Mutating a nanobody against TsaE

The target was tRNA threonylcarbamoyladenosine biosynthesis protein TsaE, from Eubacteriales: MIGNNIGRNAKPDDVICLVGDLGVGKTIITKGIAEALRINENITSPTFTIVNEYEGVNLNLYHFDTYRIVDENEMWEIGFEEYLYKKGICVIEWADTIKNLIPKNSIWIYIEKDLSKGEEYRKITIEN

The starting nanobody, numbered sequentially along its chain: EVQLVESGGGLVQAGGSLRLSCVASGITISNNILAWYRQPPGNERDWVATILAVLTFYADSVKGRFTVSRDNAKNTLYLQMNSLEPEDTATYYCWDILNDIWGQGTLVTVSS

Structure prediction before any mutation:
Amino acid sequence: MIGNNIGRNAKPDDVICLVGDLGVGKTIITKGIAEALRINENITSPTFTIVNEYEGVNLNLYHFDTYRIVDENEMWEIGFEEYLYKKGICVIEWADTIKNLIPKNSIWIYIEKDLSKGEEYRKITIEN
Amino acid sequence: EVQLVESGGGLVQAGGSLRLSCVASGITISNNILAWYRQPPGNERDWVATILAVLTFYADSVKGRFTVSRDNAKNTLYLQMNSLEPEDTATYYCWDILNDIWGQGTLVTVSS
């Protein structure tokens, strides 16, 4: 058992926070999640709209990009708190910019390049 | 160089079980986004399951029967397949989504 990691099924209201520099792969991860939710739309980062909503087969995806957020009140104006409880999955790129608004049980994924190990190498660190 | 190698396929009777392995080399497999896909004979590739951190996602057709897991010490992704049906016959591939690397596949044949 110690060597085997069996995860849990994704459930409504799960929040996944993606942190890493521009171009590190955050939107690629979001596309992978969208495919698992059977979303057929093109996934693009909502840098200016802050949030895009996608309808999935069983769970909706609420995809955020908070890169441009300077004042956390901007998140309240778009109704961020409502998205946290709309029974979908929230995926938040640049979530560290709004860390105070993120539920404490959220999943944090940090993605880093390490050029000493090659340009394609990505180090992922996960906090629950 | 990064490689993924699937193994554990074979011929199995309906109702049986099989455990597929996907061994990674050239990277340290950890809590990455990893997926299993399958290609039935004469058909398109279908998504089977994804593991992202502690979260798992399953296609409706395999939910409750298949379980993904990983063993970080062996740098290996697993797919435990129970209650196999003839419709599960396919070549199974593992995919490292972030690095866009696919394995060569392992054939599973489920006979009635």

All structures and outcomes here were computed, so each change in binding is a prediction rather than a measurement.

Trial 1. N31→D/I97→K made the nanobody much less likely to bind, by the model, than the starting design, which stayed the reference. In CDR1, N31 had only grazed the target's I124 and I126, while I97 in CDR3 had rested against the helix at target G32. The variant had no reliable pose. Both mutations put charge beside nonpolar surface, a plausible cost, though their effects could not be separated.

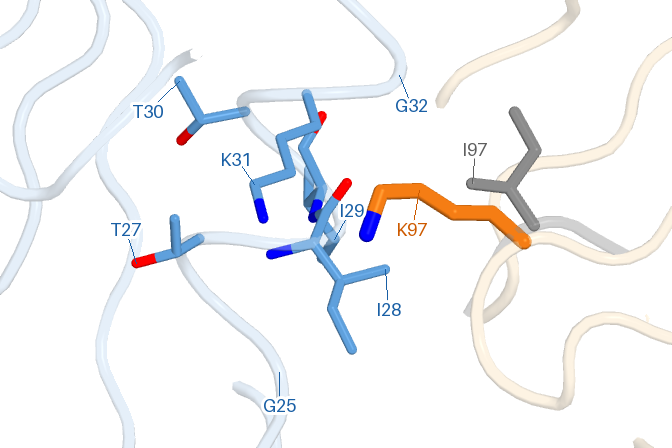
I97→K laid onto the reference pose, with the old side chain gray, the new one orange and target residues, including I28, I29 and G32, blue. Each close-up shows one of several predicted models, with close polar atoms joined by dashes; a bond that most other predictions lack is treated as absent in the text.

Trial 2. With L55→I/I97→L/N99→R, the model rated binding more likely. In CDR2, I55 kept leucine's contacts with the target's R8, A10, I16 and I107, but not D14. L97 reached beyond target G32 to I28 and I29, and R99 hydrogen-bonded to the backbone of target R122, which asparagine had only brushed. Broader helix coverage and the new bond may have outweighed the loss of binder T56's bonds to target N9. All three mutations entered the new reference.

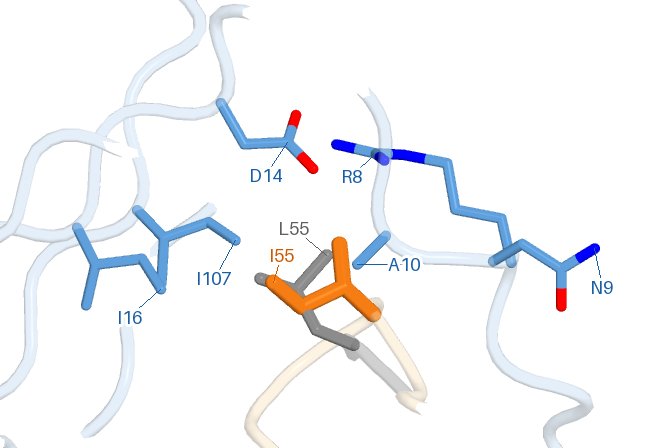
L55→I among the target's R8, A10, D14, I16 and I107.

Trial 3. N31→D/I33→F/F57→Y left the design far less likely to bind in the prediction. The binder's I33 had packed against target I29, and its F57 against the target's A10, I33, A36, L37 and I89. A bulkier ring at 33 or a hydroxyl in that greasy patch could have been disruptive, as could the charge at 31, but no dependable pose emerged to tell which. The reference was kept.

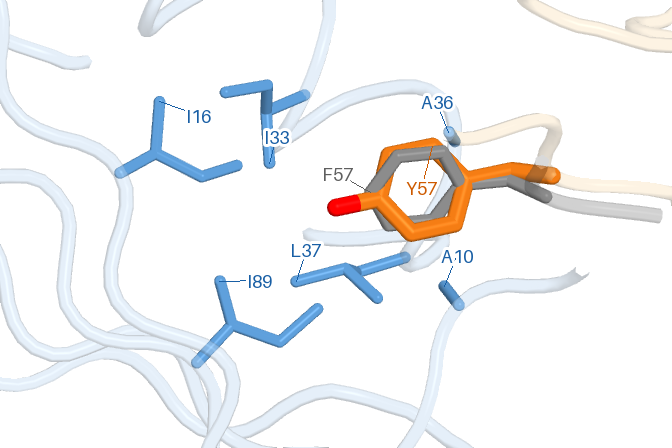
F57→Y beside the target's A10, I33, A36, L37 and I89.

Trial 4. N31→H/V54→I raised the predicted likelihood of binding. Where asparagine had made glancing contact, H31 lay against the target's T125 and I126 and hydrogen-bonded to the I126 backbone. Histidine suits an exposed strand, offering both a flat face and polar nitrogens. In CDR2, I54 kept valine's backbone bond to target R8 but no longer packed on N128. The new contacts were at 31, although neither mutation was tested alone. Both were carried forward.

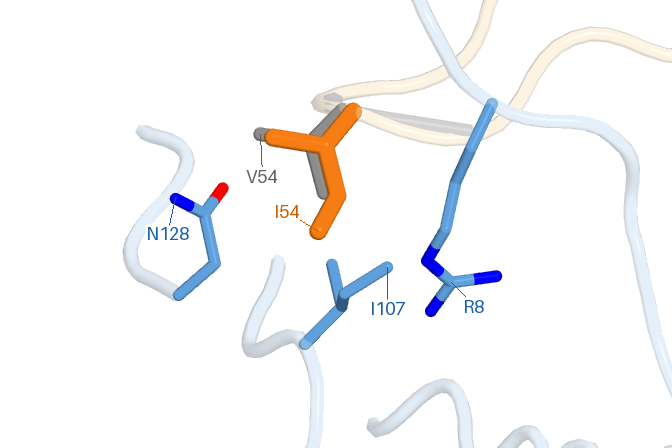
V54→I near the target's R8, I107 and N128.

Trial 5. The Y58→W/L98→F variant was more likely to bind, by the model. In CDR2, tyrosine had scarcely met target N9, whereas W58 hydrogen-bonded to it. In CDR3, F98 retained leucine's contacts with the target's G25, I28, R122 and I124 and added I29 and I111, suggesting that the ring better filled the hydrophobic space between helix and sheet. The binder's framework gained a backbone bond from R70 to target N4 and lost one from the Y37 side chain to target E35. This variant became the reference.

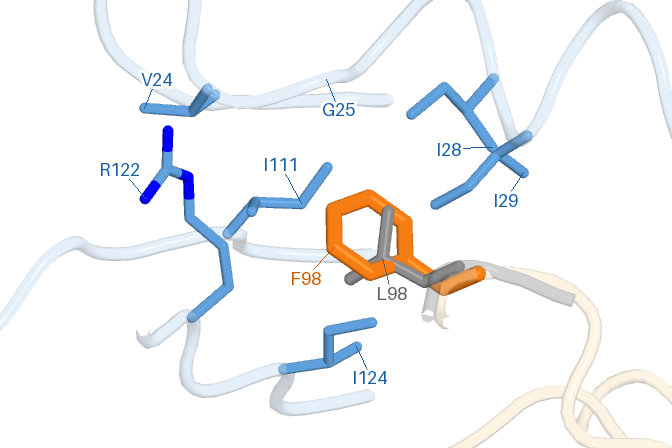
L98→F among the target's G25, I28, I29, I111, R122 and I124.

Trial 6. I55→L/F98→L restored two original residues and made predicted binding much less likely. L55 actually touched more of the target than isoleucine had, adding R8 and I16, but L98 fell short of target I111. Elsewhere, the binder's H31 lost its bond to target I126, and its L52 lost target I107. Those losses may have mattered more than the added contacts. Neither reversion was kept.

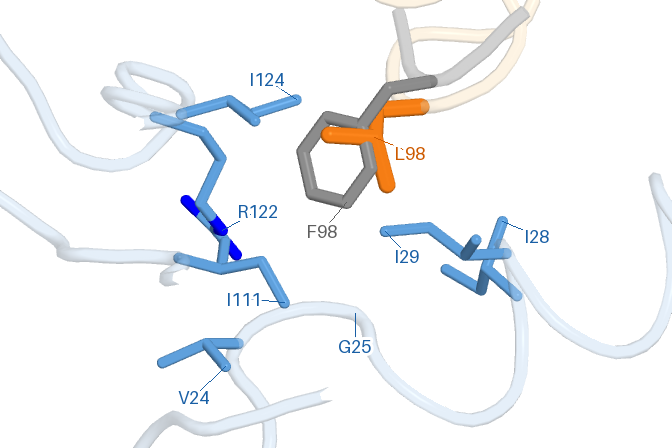
F98→L with the target's I28, I29, I111 and I124 around it.

Trial 7. After H31→Y/L52→F, the model judged binding far less likely. Y31 gave up histidine's packing and backbone bond, only skimming the target's M1 and I124. In CDR2, L52 had nestled among the target's I16, I33, I107 and I109; F52 held on to I33 and picked up I29 but left the three strand residues. Both larger rings seemed to fit poorly against the sheet, and the reference stood.

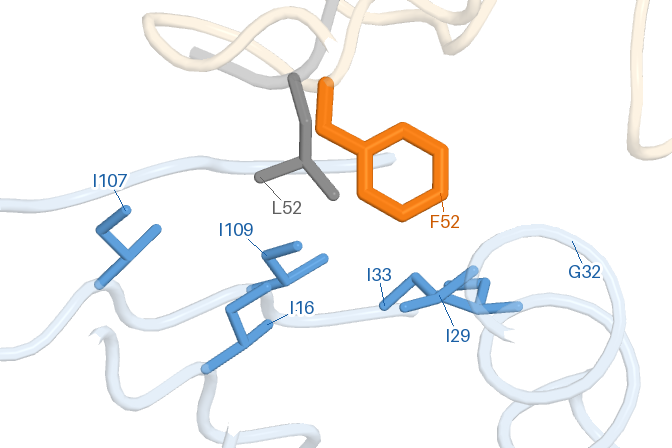
L52→F amid the target's I16, I29, I33, I107 and I109.

Trial 8. N32→Y/L97→P sharply lowered the modelled chance of binding. In CDR1, N32 had been at the fringe of the target's I124 and I126, while L97 had covered target I28 and G32. The model could not place the variant with confidence. Proline might have distorted CDR3 and shortened its reach, or tyrosine might have crowded the interface. The pair was dropped.

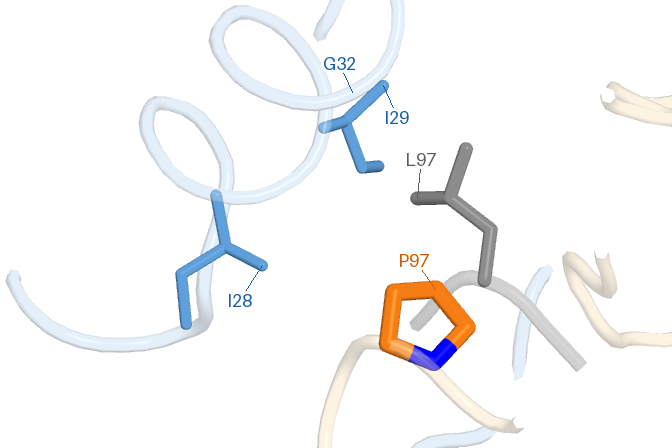
L97→P next to the target's I28, I29 and G32.

Trial 9. S30→F/L52→I/R99→E was much less likely to bind than the reference, according to the model, and was set aside. In CDR1, F30 made only marginal contact near target I126, much as serine had. I52 kept target I33 but lost I16, I107 and I109, and E99 lacked arginine's bond to the backbone of target R122. Isoleucine is as hydrophobic as leucine but branches closer to the backbone, so the lost packing suggested that shape mattered at 52.

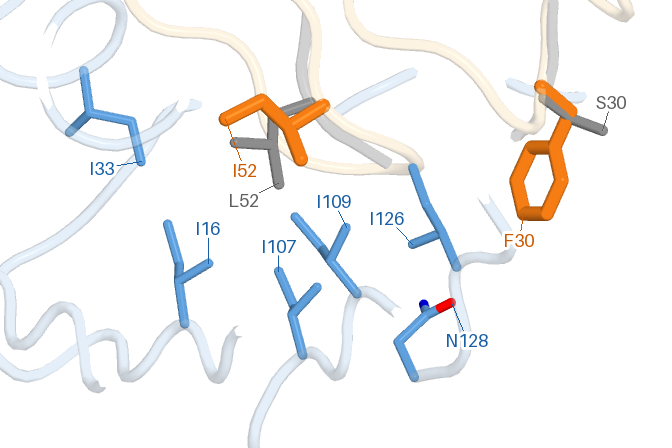
L52→I and S30→F with the target's I16, I33, I107, I109 and I126.

Trial 10. For F57→W/F98→L, the predicted likelihood of binding fell steeply. W57 still touched the target's A10 and A36 but traded I33 and L37 for I16. L98 kept the target's G25, R122 and I124 while losing I28, I29 and I111. Both positions thus covered less of the helix, a possible reason for the decline. As in trial 6, leucine at 98 missed I111, but again it came with another mutation. The reference did not change.

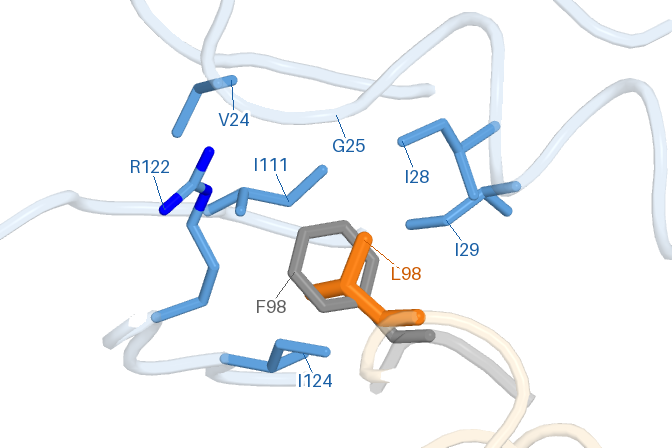
F98→L facing the target's G25, I28, I29, I111, R122 and I124.

Trial 11. L52→S/I54→P/L97→I gave a design that the model found far less likely to bind. No trustworthy pose was available, leaving only the old contacts to reason from. Small, polar serine could hardly replace leucine in the target's isoleucine cluster, and proline might have strained CDR2 where it paired with the backbone of target R8. Isoleucine at 97 had been tolerated in the starting design, making it a weaker suspect. None was retained.

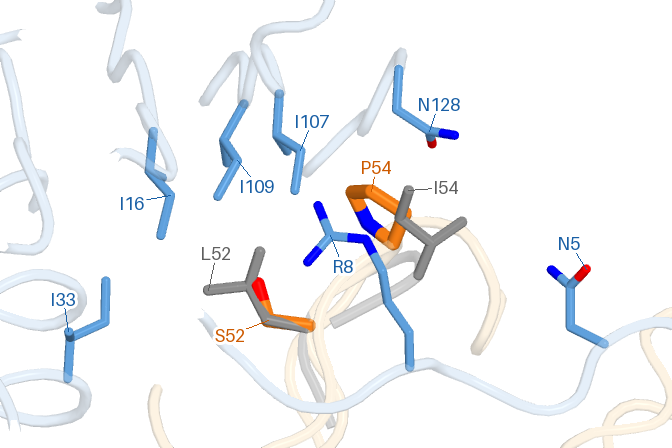
L52→S and I54→P laid onto the reference pose, near the target's R8, I16, I33, I107 and I109.

Trial 12. S30→H/T56→W/A59→D made binding much less likely in the model. H30 remained peripheral. In CDR2, W56 preserved threonine's backbone bonds to the target's R8 and A10 and added packing on G7. D59 formed a salt bridge to target R38, where alanine had made no steady contact, and so did the binder's framework D46. These apparent gains did not explain the outcome, and the reference stayed.

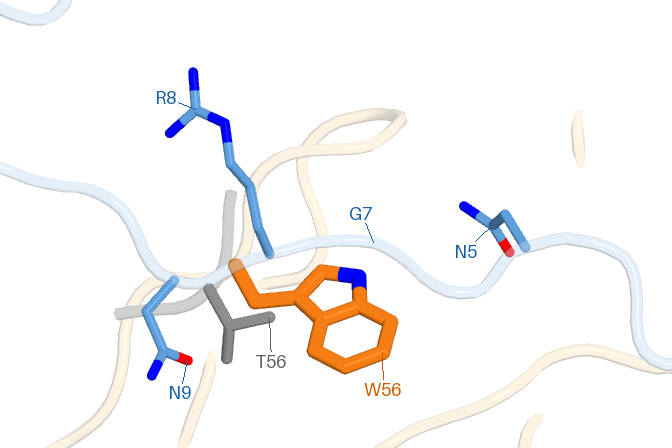
T56→W alongside the target's N5, G7, R8 and N9.

Trial 13. With A53→Q/L97→S, the computed prospect of binding dropped a long way. In CDR2, A53 had sat against target I107, where a long polar side chain may not have fitted. Serine at 97 removed most of the nonpolar surface that had met target I28 and G32. The variant's pose was too uncertain to check either idea, and it was discarded.

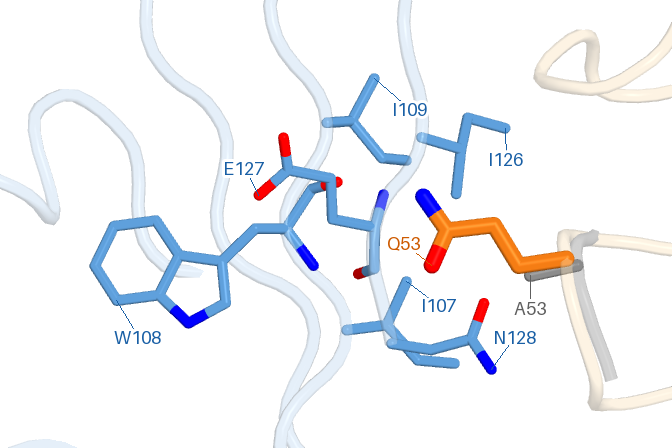
A53→Q laid onto the reference pose, by the target's I107, I109, I126 and N128.

Trial 14. H31→N/A53→G/I54→G was about as likely to bind as the reference, by the model. This time N31 packed on target T125 and bonded to the I126 backbone, so that bond did not require histidine. G53 lost alanine's contact with target I107, while G54 kept the backbone bond to target R8. The side chains at 53 and 54 therefore looked dispensable, at least in this combination. With no clear gain, the reference was retained.

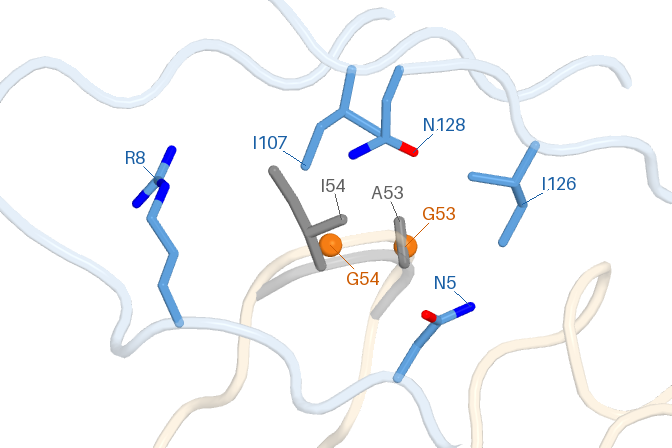
I54→G and A53→G near the target's R8, I107, I126 and N128.

Trial 15. I54→P/L97→F came out far less likely to bind in the prediction. P54 kept the backbone bond to target R8 and added packing on I107 and N128, while F97 added target I29 to leucine's contacts. However, the binder's H31 lost target T125 and its bond to I126, and L52 lost target I107, as in trial 6. The mutations may have shifted neighboring residues off the sheet. Neither was carried forward.

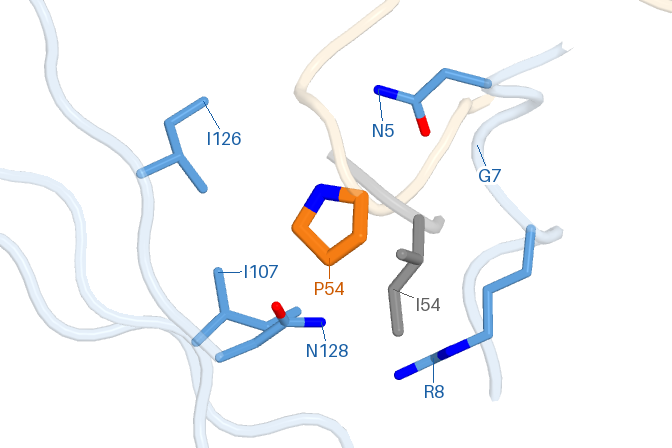
I54→P beside the target's R8, I107 and N128.

Trial 16. N32→D/L97→P also left the nanobody much less likely to bind, by the model, and the reference held. Aspartate brought charge near the target's I124 and I126, and proline replaced the leucine on target I28 and G32. No convincing pose was found. The same result in trial 8 cast suspicion on the shared proline, though position 32 changed both times.

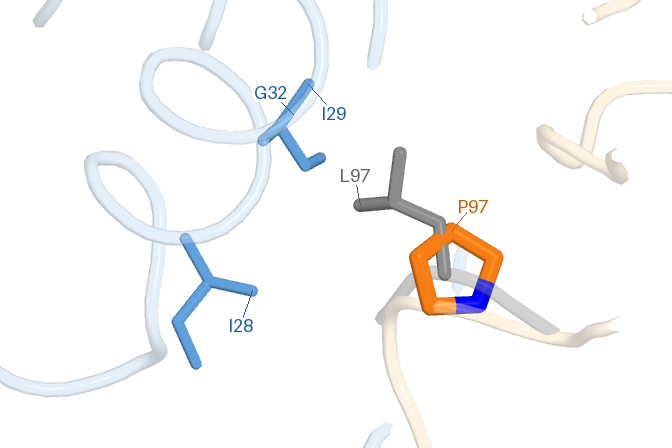
L97→P laid onto the reference pose, against the target's I28, I29 and G32.

The best design was the one from trial 5, carrying N31→H/V54→I/L55→I/Y58→W/I97→L/L98→F/N99→R. The model was confident in its interface and rated it far more likely to bind than the starting nanobody.

Its sequence: EVQLVESGGGLVQAGGSLRLSCVASGITISHNILAWYRQPPGNERDWVATILAIITFWADSVKGRFTVSRDNAKNTLYLQMNSLEPEDTATYYCWDLFRDIWGQGTLVTVSS

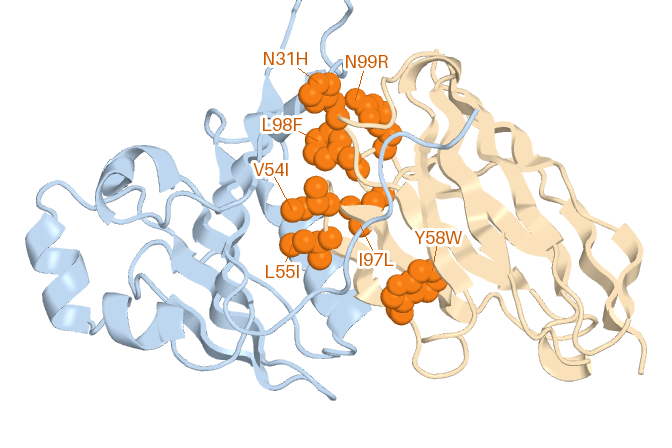
The final complex, with the target pale blue, the nanobody pale orange and the side chains that differ from the start as orange spheres.

For this target, the predictions favor well-fitted hydrophobic side chains across the helix and neighboring strands, although mutations always came in groups and individual preferences are inferred. Binder position 52 appears to need leucine to reach the target's I16, I33, I107 and I109. Phenylalanine suits 57, against target A10, I33, A36 and L37, and 98, where it reaches target I111. Isoleucines at binder positions 33 and 55 and leucine at 97 extend that nonpolar surface.

Around this core, the predictions favor hydrogen bonds: from the backbone of binder positions 54 and 56 to the target's R8 and A10, from W58 to target N9, from R99 to the backbone of target R122, and from histidine or asparagine at 31 to the backbone of target I126. Position 53 seems best kept small. They argue against charged, polar or proline residues at 97, aspartate or tyrosine at 31 and 32, proline at 54, and replacing L52 or F57, even with close relatives. Extra contacts, salt bridges included, were no guarantee of better predicted binding.